Mutations in an antibody Fv modelled against a Trm112 family protein

The target was a Trm112 family protein from Nitrosopumilus sp., possibly a single domain of it. Its site consisted mainly of loops, with nonpolar side chains interspersed among charged ones, and a short stretch of helix. All structures and effects on binding came from computation and are plausible estimates, not measurements.

Target sequence: MKKKMMEILVCPIDKHFPLEIFESNSKKDLVIEGALYCSECSRFYPILEEIPILLPDELRDKKQDLAFLENNKKILPEKIVNNALPWHL

Starting Fv: VH: QVQLQQSGAELAKPGASVNLSCKASGYTFTKYLLHWVKQRPGQGLEWIGYIYPKRDITSYNQQFKDKATLTADKSSSTAYMQLSRLTYEDSSVYYCARLLTLNSDDPDSGEVWGTGTTVTVSS VL: DVLMTQIPLSLPVSLGDQASISCRSSQNGLKRILGKYIEWYLQKPGQSPKLLIYKASNRYSGVPDRFSGSGSGTDFTLKISRVEAEDLGVYYCFQILFLPGTFGSGTKLEIK

Predicted complex (target, then binder):
Amino acid sequence: MKKKMMEILVCPIDKHFPLEIFESNSKKDLVIEGALYCSECSRFYPILEEIPILLPDELRDKKQDLAFLENNKKILPEKIVNNALPWHL
Amino acid sequence: QVQLQQSGAELAKPGASVNLSCKASGYTFTKYLLHWVKQRPGQGLEWIGYIYPKRDITSYNQQFKDKATLTADKSSSTAYMQLSRLTYEDSSVYYCARLLTLNSDDPDSGEVWGTGTTVTVSS
Amino acid sequence: DVLMTQIPLSLPVSLGDQASISCRSSQNGLKRILGKYIEWYLQKPGQSPKLLIYKASNRYSGVPDRFSGSGSGTDFTLKISRVEAEDLGVYYCFQILFLPGTFGSGTKLEIK
Repeated sequence: MKKKMMEILVCPIDKHFPLEIFESNSKKDLVIEGALYCSECSRFYPILEEIPILLPDELRDKKQDLAFLENNKKILPEKIVNNALPWHL
Repeated sequence: QVQLQQSGAELAKPGASVNLSCKASGYTFTKYLLHWVKQRPGQGLEWIGYIYPKRDITSYNQQFKDKATLTADKSSSTAYMQLSRLTYEDSSVYYCARLLTLNSDDPDSGEVWGTGTTVTVSS
Repeated sequence: DVLMTQIPLSLPVSLGDQASISCRSSQNGLKRILGKYIEWYLQKPGQSPKLLIYKASNRYSGVPDRFSGSGSGTDFTLKISRVEAEDLGVYYCFQILFLPGTFGSGTKLEIK
């Protein structure tokens, strides 16, 4: 995901802007892995393989999301890992 | 027993509007996205958009943003699609669908399609 | 928008033949995550589409085991090991990882 996309990305649940970004793996302006966070609804959205998974809960894969959190728990903030919606550790 | 019951065929003139309905039964209407799909005679499928009835949130394919308006009535478990400023190219079958959810813990994860509503635009 | 290109557009077969249908994403590079959002549908004449395969390779409930899906990255394949008359119709691949959701152009499976 190119970082300048943060200028246009909104929460798919409440259209909140801007989203917060947390980078786990990045190169310059390219985020390879990380998370987006909506401060209004407290949802997180993984960035996997440069792709932001900006989808409503029904289109999210719970097992994949929990594995993402487990793999990134040392880098991502507690509000995402332990407290975010739609699910957390 | 999960069903999506779509309204009957529509015949309209160019420039008019029509309102298509999709009534859900056998599941919690507000919990799931409801998608709309267009198919012209002898053509492929085109994704129009979805509505999330719980929050009244919509997502549209840009091609349909000025053509289709998606709404939902929670009290009747019915979704609506209004097609405006009809042209001959709007003559199609229109489906509503609940698609497969990827959340394995959801007891209502199955996909279901309506039978389609035929819209014919003719002078 | 992510384009889903299907090949072939028409696939004439004899009953009992193996059939293979390809779907390629316009998404750049190898993206393993895209496969988690790839579905295959069959639409028989006069019917609504019906789900066959989800997550690129998982058969939906009630789908015969002669249907199989495979692929990763940008390239996905649906195979039918022995075509039966009830398998005739139009096959669509579908993705919704990238909004808007996009269907492939369709592949018509028909008798020679």

Numbering is sequential along each chain. Antibody residues are marked heavy or light, and unmarked residues belong to the target. At the start, the heavy chain lay mainly over I13 and the segment from P56 to K62, and the light chain mainly over L48 to L55. Each mutant was built on, and compared with, the best design up to that point, called the reference.

Heavy Y50W/light R32K gave a better predicted binder. In CDR-H2, the larger tryptophan ring lay against P56 as the tyrosine had. In CDR-L1, lysine kept the hydrogen bond to E49, which used the antibody backbone and so needed no particular side chain. Light K36 gained a salt bridge with D61, while heavy L102 lost contact with D61 and light I33 with Q64. These shifts did not clearly explain the gain. The mutant became the reference.

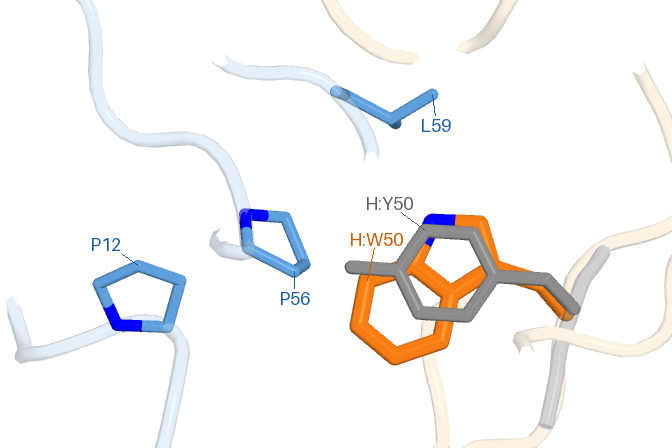
Heavy Y50W near P12, P56 and L59, with the old side chain gray, the new one orange and target residues blue. Each close-up shows one of several predicted models, with close polar atoms joined by dashes; a bond that most other predictions lack is treated as absent in the text.

With heavy R55H/T101S, predicted binding improved. Histidine in CDR-H2 only grazed I13, but it no longer placed a positive charge near R43. In CDR-H3, serine kept the threonine's contact with E58 and added a hydrogen bond to its backbone. That bond was a plausible source of the gain, although the mutations were not separated. Both were carried forward.

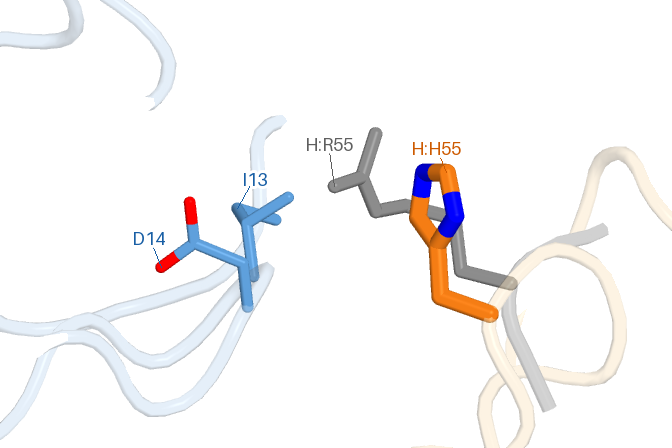
Heavy R55H beside I13 and D14.

Heavy L102P reduced predicted binding. The leucine, in CDR-H3, had rested against L59 and formed a backbone-to-backbone hydrogen bond with E58. Proline touched L59, R60 and D61, but that bond disappeared, as did the one from heavy L33 to E58. Proline has no amide hydrogen and restricts the backbone, which probably disturbed this pairing.

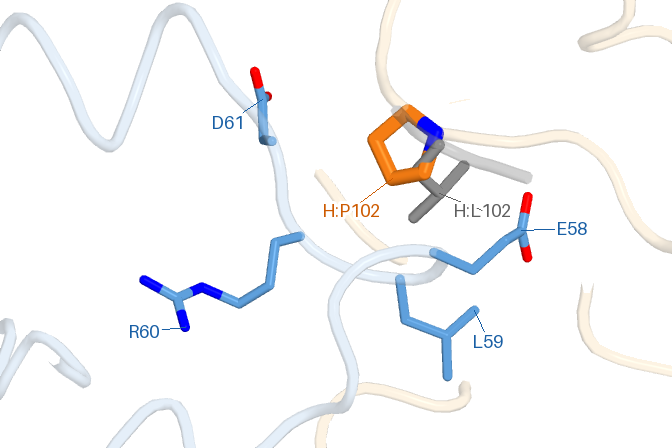
Heavy L102P with E58, L59, R60 and D61.

Relative to the reference, heavy L102F/light I33L weakened the modelled association. Phenylalanine retained the E58 bond and L59 contact, and the CDR-L1 leucine exchanged Q64 for I53. However, heavy S101 lost its bond to E58, heavy W50 drew away from L59, and heavy D105 fitted less closely against K62. The bulkier ring may have displaced its neighbors, but either mutation could have been responsible.

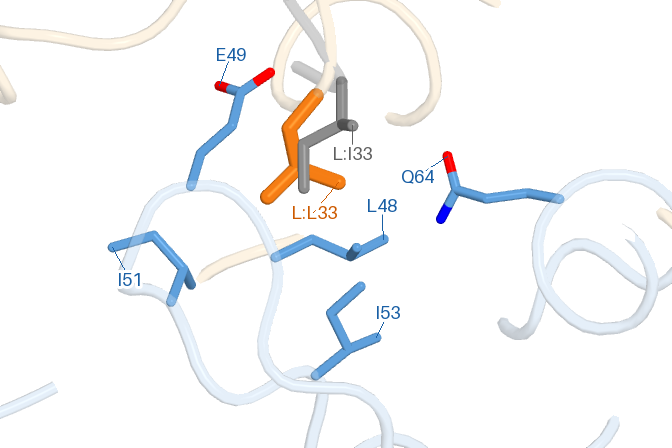
Light I33L among L48, E49, I51, I53 and Q64.

In predicted binding, heavy N103H was a large step backward. Histidine kept the asparagine's contact with W87, reached E58 and formed a backbone hydrogen bond with R60. Elsewhere in CDR-H3, heavy S101 lost its bond to E58 and heavy D105 its close fit against K62. This suggested that the loop accommodated a ring here only at the expense of neighboring interactions.

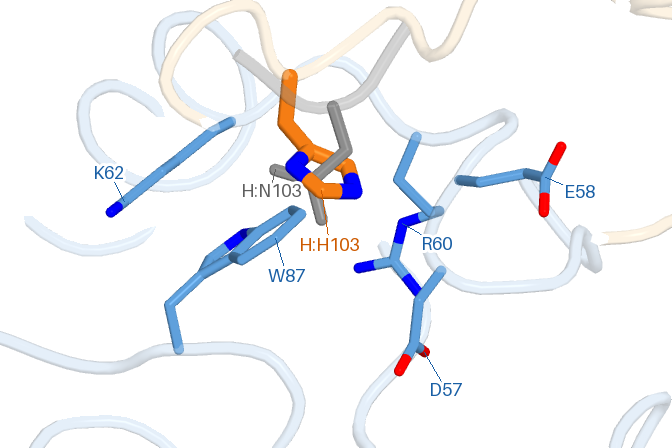
Heavy N103H near E58, R60, K62 and W87.

For heavy Y32E/light K36Y, the computed verdict was strongly unfavorable. In CDR-H1, a ring lying against E58 became a like-charged glutamate that scarcely reached it. In CDR-L1, tyrosine touched D61 but gave up the lysine's salt bridge and its contact with Q64. Hydrogen bonds from heavy S101 and light K32 were also lost. Both mutations made the antibody less complementary to an acidic surface, a likely cause.

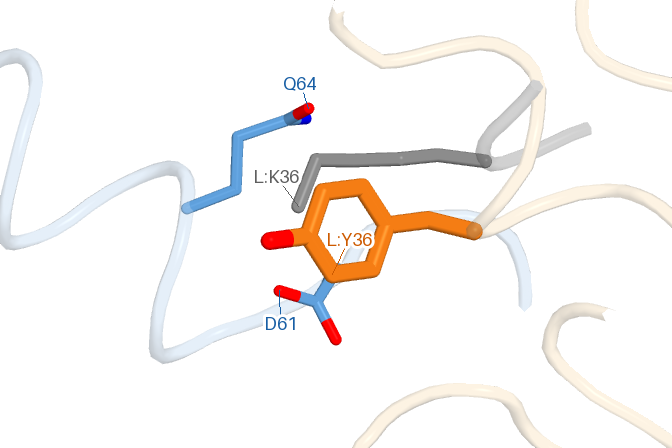
Light K36Y beside D61 and Q64.

Light G101A yielded a better predicted binder. Neither residue at this CDR-L3 position touched the target consistently, and the only new contact was between heavy H55 and I13. Alanine allows fewer backbone conformations than glycine and may have steadied the loop, but the contacts did not establish a cause. This mutant became the reference.

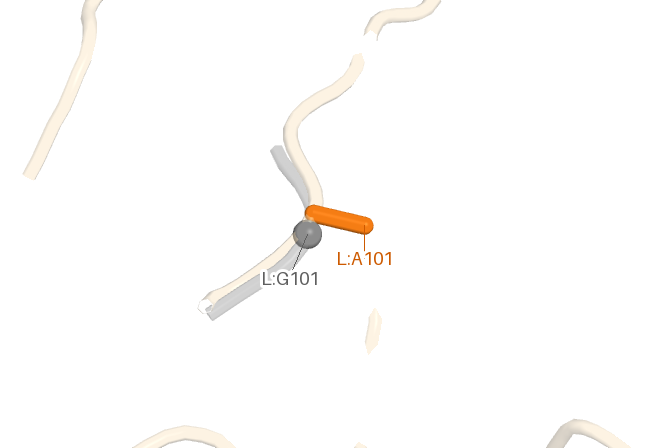
Light G101A, with no target residue close enough to be drawn.

With heavy H55M/light K55H, predicted binding suffered. Methionine made only marginal contact with I13, where histidine had rested. In CDR-L2, the shorter, mostly neutral histidine lost the lysine's salt bridge with D61, and heavy N103 also lost a backbone bond with R60. Leaving D61 with less countercharge plausibly contributed.

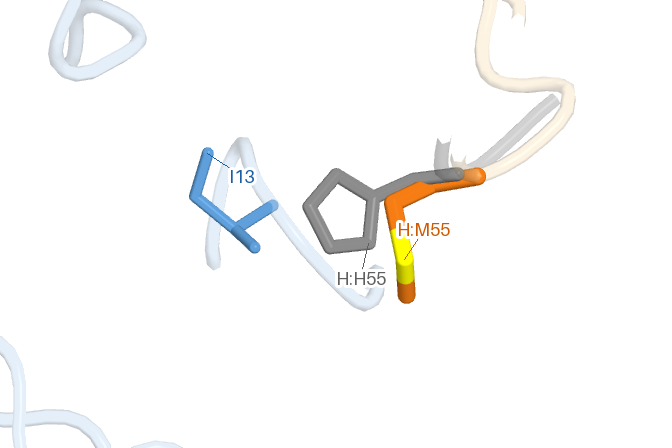
Heavy H55M beside I13.

Heavy H55V/light I33N lowered the modelled affinity. Valine hardly reached I13. Asparagine kept the backbone bond to E49 and added another hydrogen bond to it, but gave up the isoleucine's packing against L48, E49, I51 and Q64. Light L30 moved onto part of this patch, while light K31 lost its hold on E49 and I51, and light K36 its salt bridge. A polar amide may have suited these partly nonpolar surroundings poorly, though its effect was not isolated.

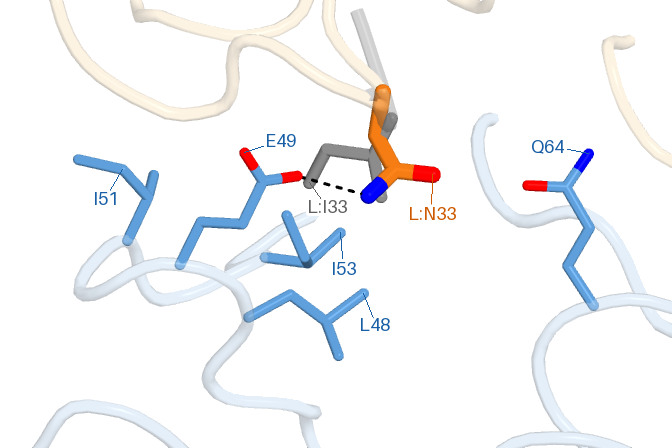
Light I33N with L48, E49, I51, I53 and Q64.

Against the reference, heavy L33Y/S101T greatly weakened the predicted association. The CDR-H1 tyrosine retained P56 and E58 but lost the leucine's contact with L59. Threonine touched E58 without the serine's hydrogen bond, and heavy H55 left I13. Both positions faced the same short target segment, where the added bulk may have prevented a close fit.

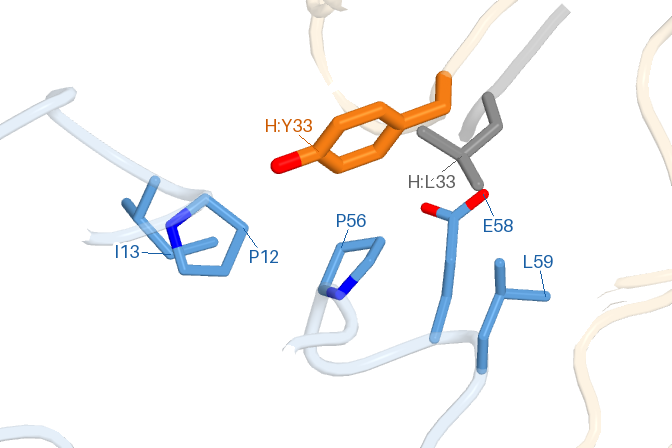
Heavy L33Y near P56, E58 and L59.

Heavy H55T/light K55R was a step backward in modelled binding. Arginine preserved the salt bridge with D61, and new hydrogen bonds linked heavy N103 to E58 and light K36 to Q64. Threonine, like methionine and valine, made little contact with I13. That shared loss pointed tentatively to heavy position 55, although each of these substitutions came with a second mutation.

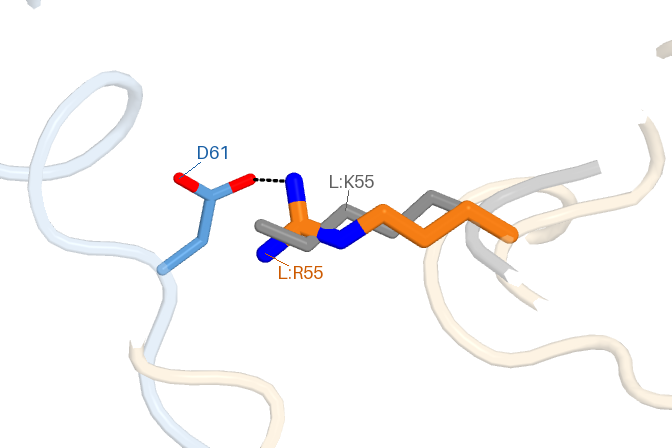
Light K55R beside D61.

The predicted verdict on heavy W50Y/H55R, which restored the starting residues, was neutral, and the reference was retained. Tyrosine kept P56 but lost the tryptophan's contact with L59. Arginine lay against I13, again near the like charge of R43. Neither the L59 contact nor relief of that repulsion therefore appeared decisive.

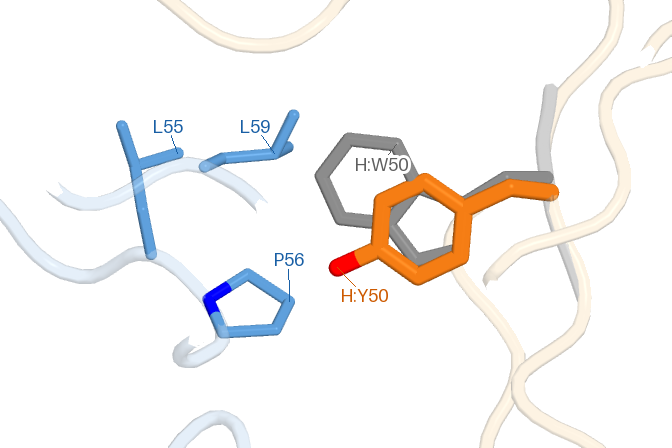
Heavy W50Y with L55, P56 and L59.

Light K31V/L97Y gave a much worse predicted binder. Valine in CDR-L1 still touched I51 but lacked the lysine's hydrogen bond to the E49 backbone. Tyrosine in CDR-L3 kept I51 and reached I53, while light I33 lost its packing against E49 and I51, and light Y37 its bond to Q64. The missing lysine, crowding by the ring, or both may have unseated CDR-L1.

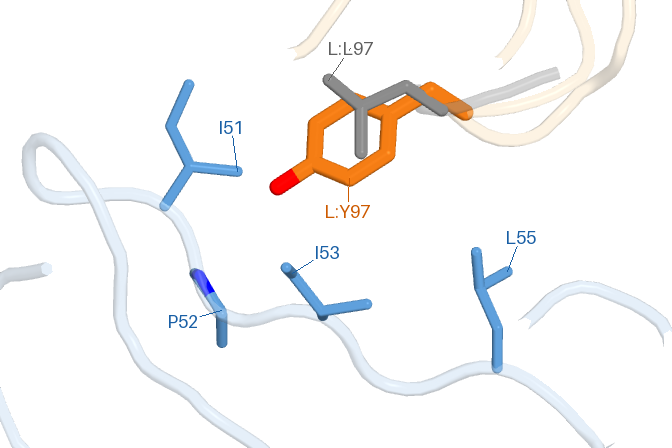
Light L97Y near I51, P52, I53 and L55.

With heavy W50Y/light K32R, predicted binding was essentially unaffected, and the reference stood. Tyrosine again touched P56 without L59, and arginine kept the backbone bond to E49. This reversed the first pair of mutations, so their earlier benefit was not evident in the current background.

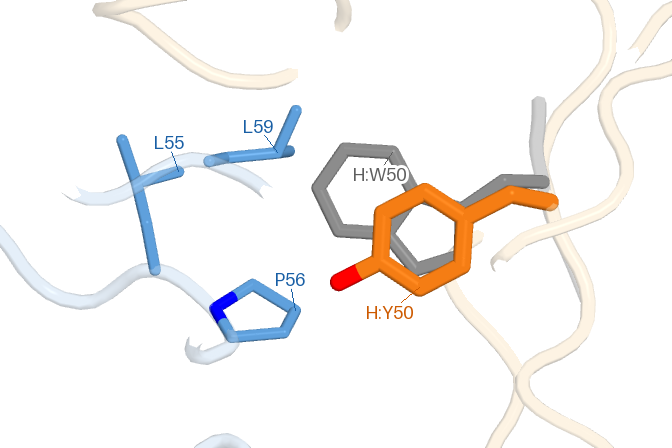
Heavy W50Y beside L55, P56 and L59.

Heavy N103F sharply reduced predicted binding. Phenylalanine lost the asparagine's contact with W87 and backbone bond with R60, only brushing E58 and R60. The antibody shifted on the target, loosening heavy L33 from L59, heavy S101 from E58 and heavy D105 from K62. Together with the histidine result, this suggested that the position had too little room for a ring.

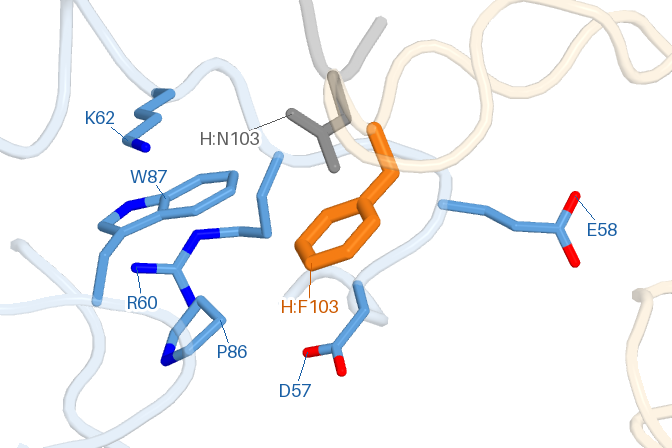
Heavy N103F near E58, R60, K62 and W87.

Heavy L33I/light I33L did not appreciably alter the modelled association and was not adopted. The heavy isoleucine reproduced the leucine's contacts with P56, E58 and L59, and the light leucine kept all but Q64. Light K36 traded its D61 salt bridge for a hydrogen bond to Q64, and light K31 left I51 and bonded to E49 through its own backbone. Exchanging these isomers appeared tolerable, making heavy L102F the likelier cause of the earlier loss involving light I33L.

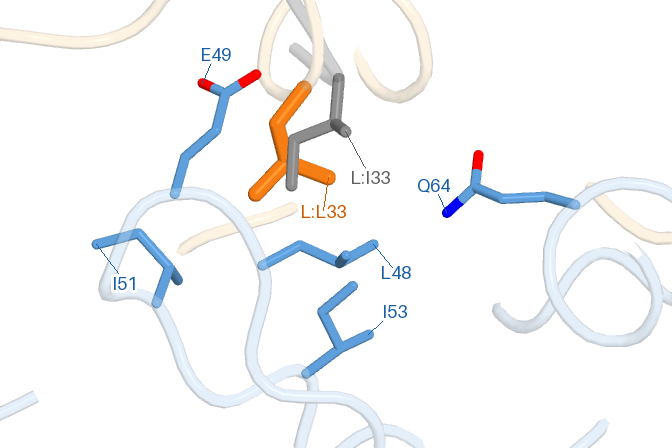
Light I33L with L48, E49, I51, I53 and Q64.

In computed binding, heavy S101K/D105S fell behind the reference. Lysine lay against E58 but formed no salt bridge and lost the serine's hydrogen bond. The new serine had no lasting target contact, whereas the aspartate had paired with K62. Heavy Y32 and light K31 also lost contacts. Removing polar anchors from CDR-H3 probably outweighed the new contacts made by heavy I57 and light L30.

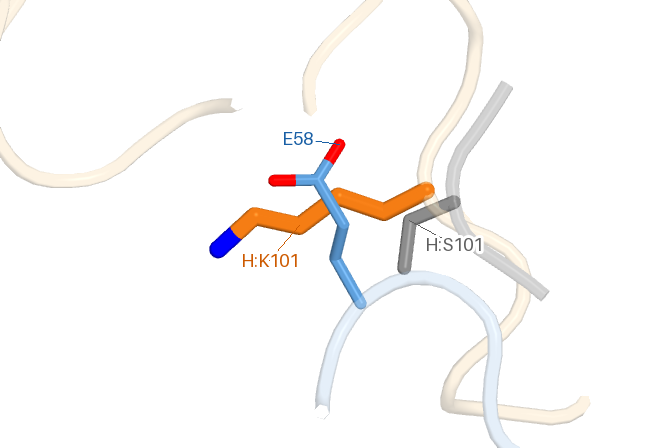
Heavy S101K beside E58.

For light I33V, the predicted verdict was neutral, and the reference was kept. The shorter valine retained the backbone bond to E49 but lost the packing against L48, E49, I51 and Q64. That packing thus seemed dispensable, and its loss alone was unlikely to explain the asparagine mutant.

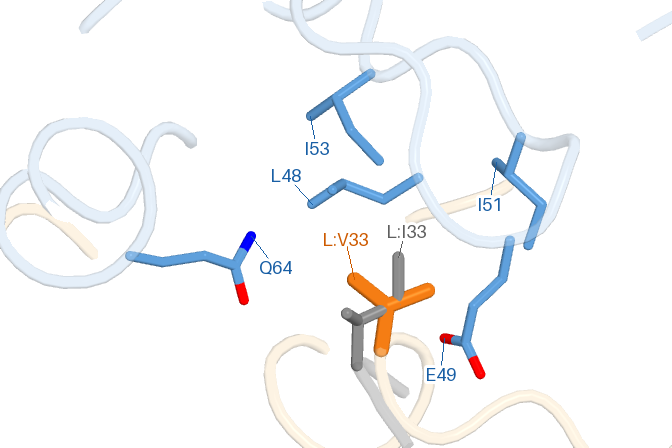
Light I33V with L48, E49, I51, I53 and Q64.

The best design carried heavy Y50W/R55H/T101S and light R32K/G101A. It was predicted to bind far better than the starting Fv, and its interface was modelled with confidence.

Final Fv: VH: QVQLQQSGAELAKPGASVNLSCKASGYTFTKYLLHWVKQRPGQGLEWIGWIYPKHDITSYNQQFKDKATLTADKSSSTAYMQLSRLTYEDSSVYYCARLLSLNSDDPDSGEVWGTGTTVTVSS VL: DVLMTQIPLSLPVSLGDQASISCRSSQNGLKKILGKYIEWYLQKPGQSPKLLIYKASNRYSGVPDRFSGSGSGTDFTLKISRVEAEDLGVYYCFQILFLPATFGSGTKLEIK

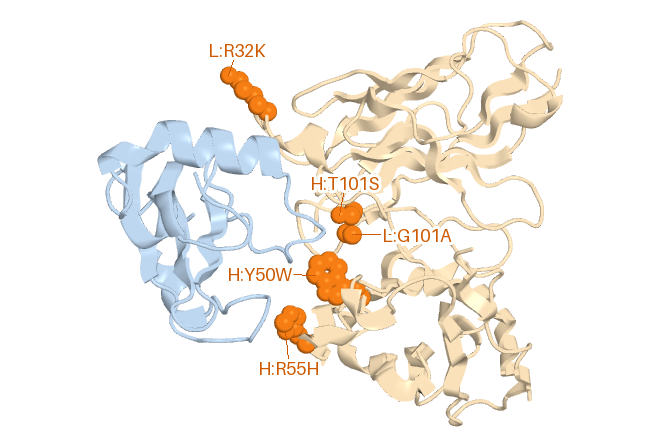
The final complex, with the target pale blue, the antibody pale orange and side chains that differ from the start as orange spheres.

Overall, the predictions favored a close fit along P56 to K62. Hydrogen bonds to E58 and R60 came from heavy L33, S101, L102 and N103, with leucine or isoleucine suiting heavy 33, serine 101, leucine 102 and asparagine 103. Heavy 50 accepted tryptophan or tyrosine over P56, and heavy 55 histidine or arginine against I13. The better models kept heavy Y32 against E58 and matched charges, with light K36 and K55 at D61 and heavy D105 at K62. Around E49 and I51, they retained light K31 and L97 and the backbone bonds of light 32 and 33, where lysine or arginine and a branched aliphatic residue, respectively, sufficed. Alanine was preferred to glycine at light 101, away from the target.

The clearest substitutions to avoid were proline at heavy 102 and histidine or phenylalanine at heavy 103. On the weaker evidence of paired mutations, the predictions also disfavored aromatic rings at heavy 33, heavy 102 and light 97, an acidic residue facing E58, a polar one at light 33, and removal of the charged partners of D61 and K62.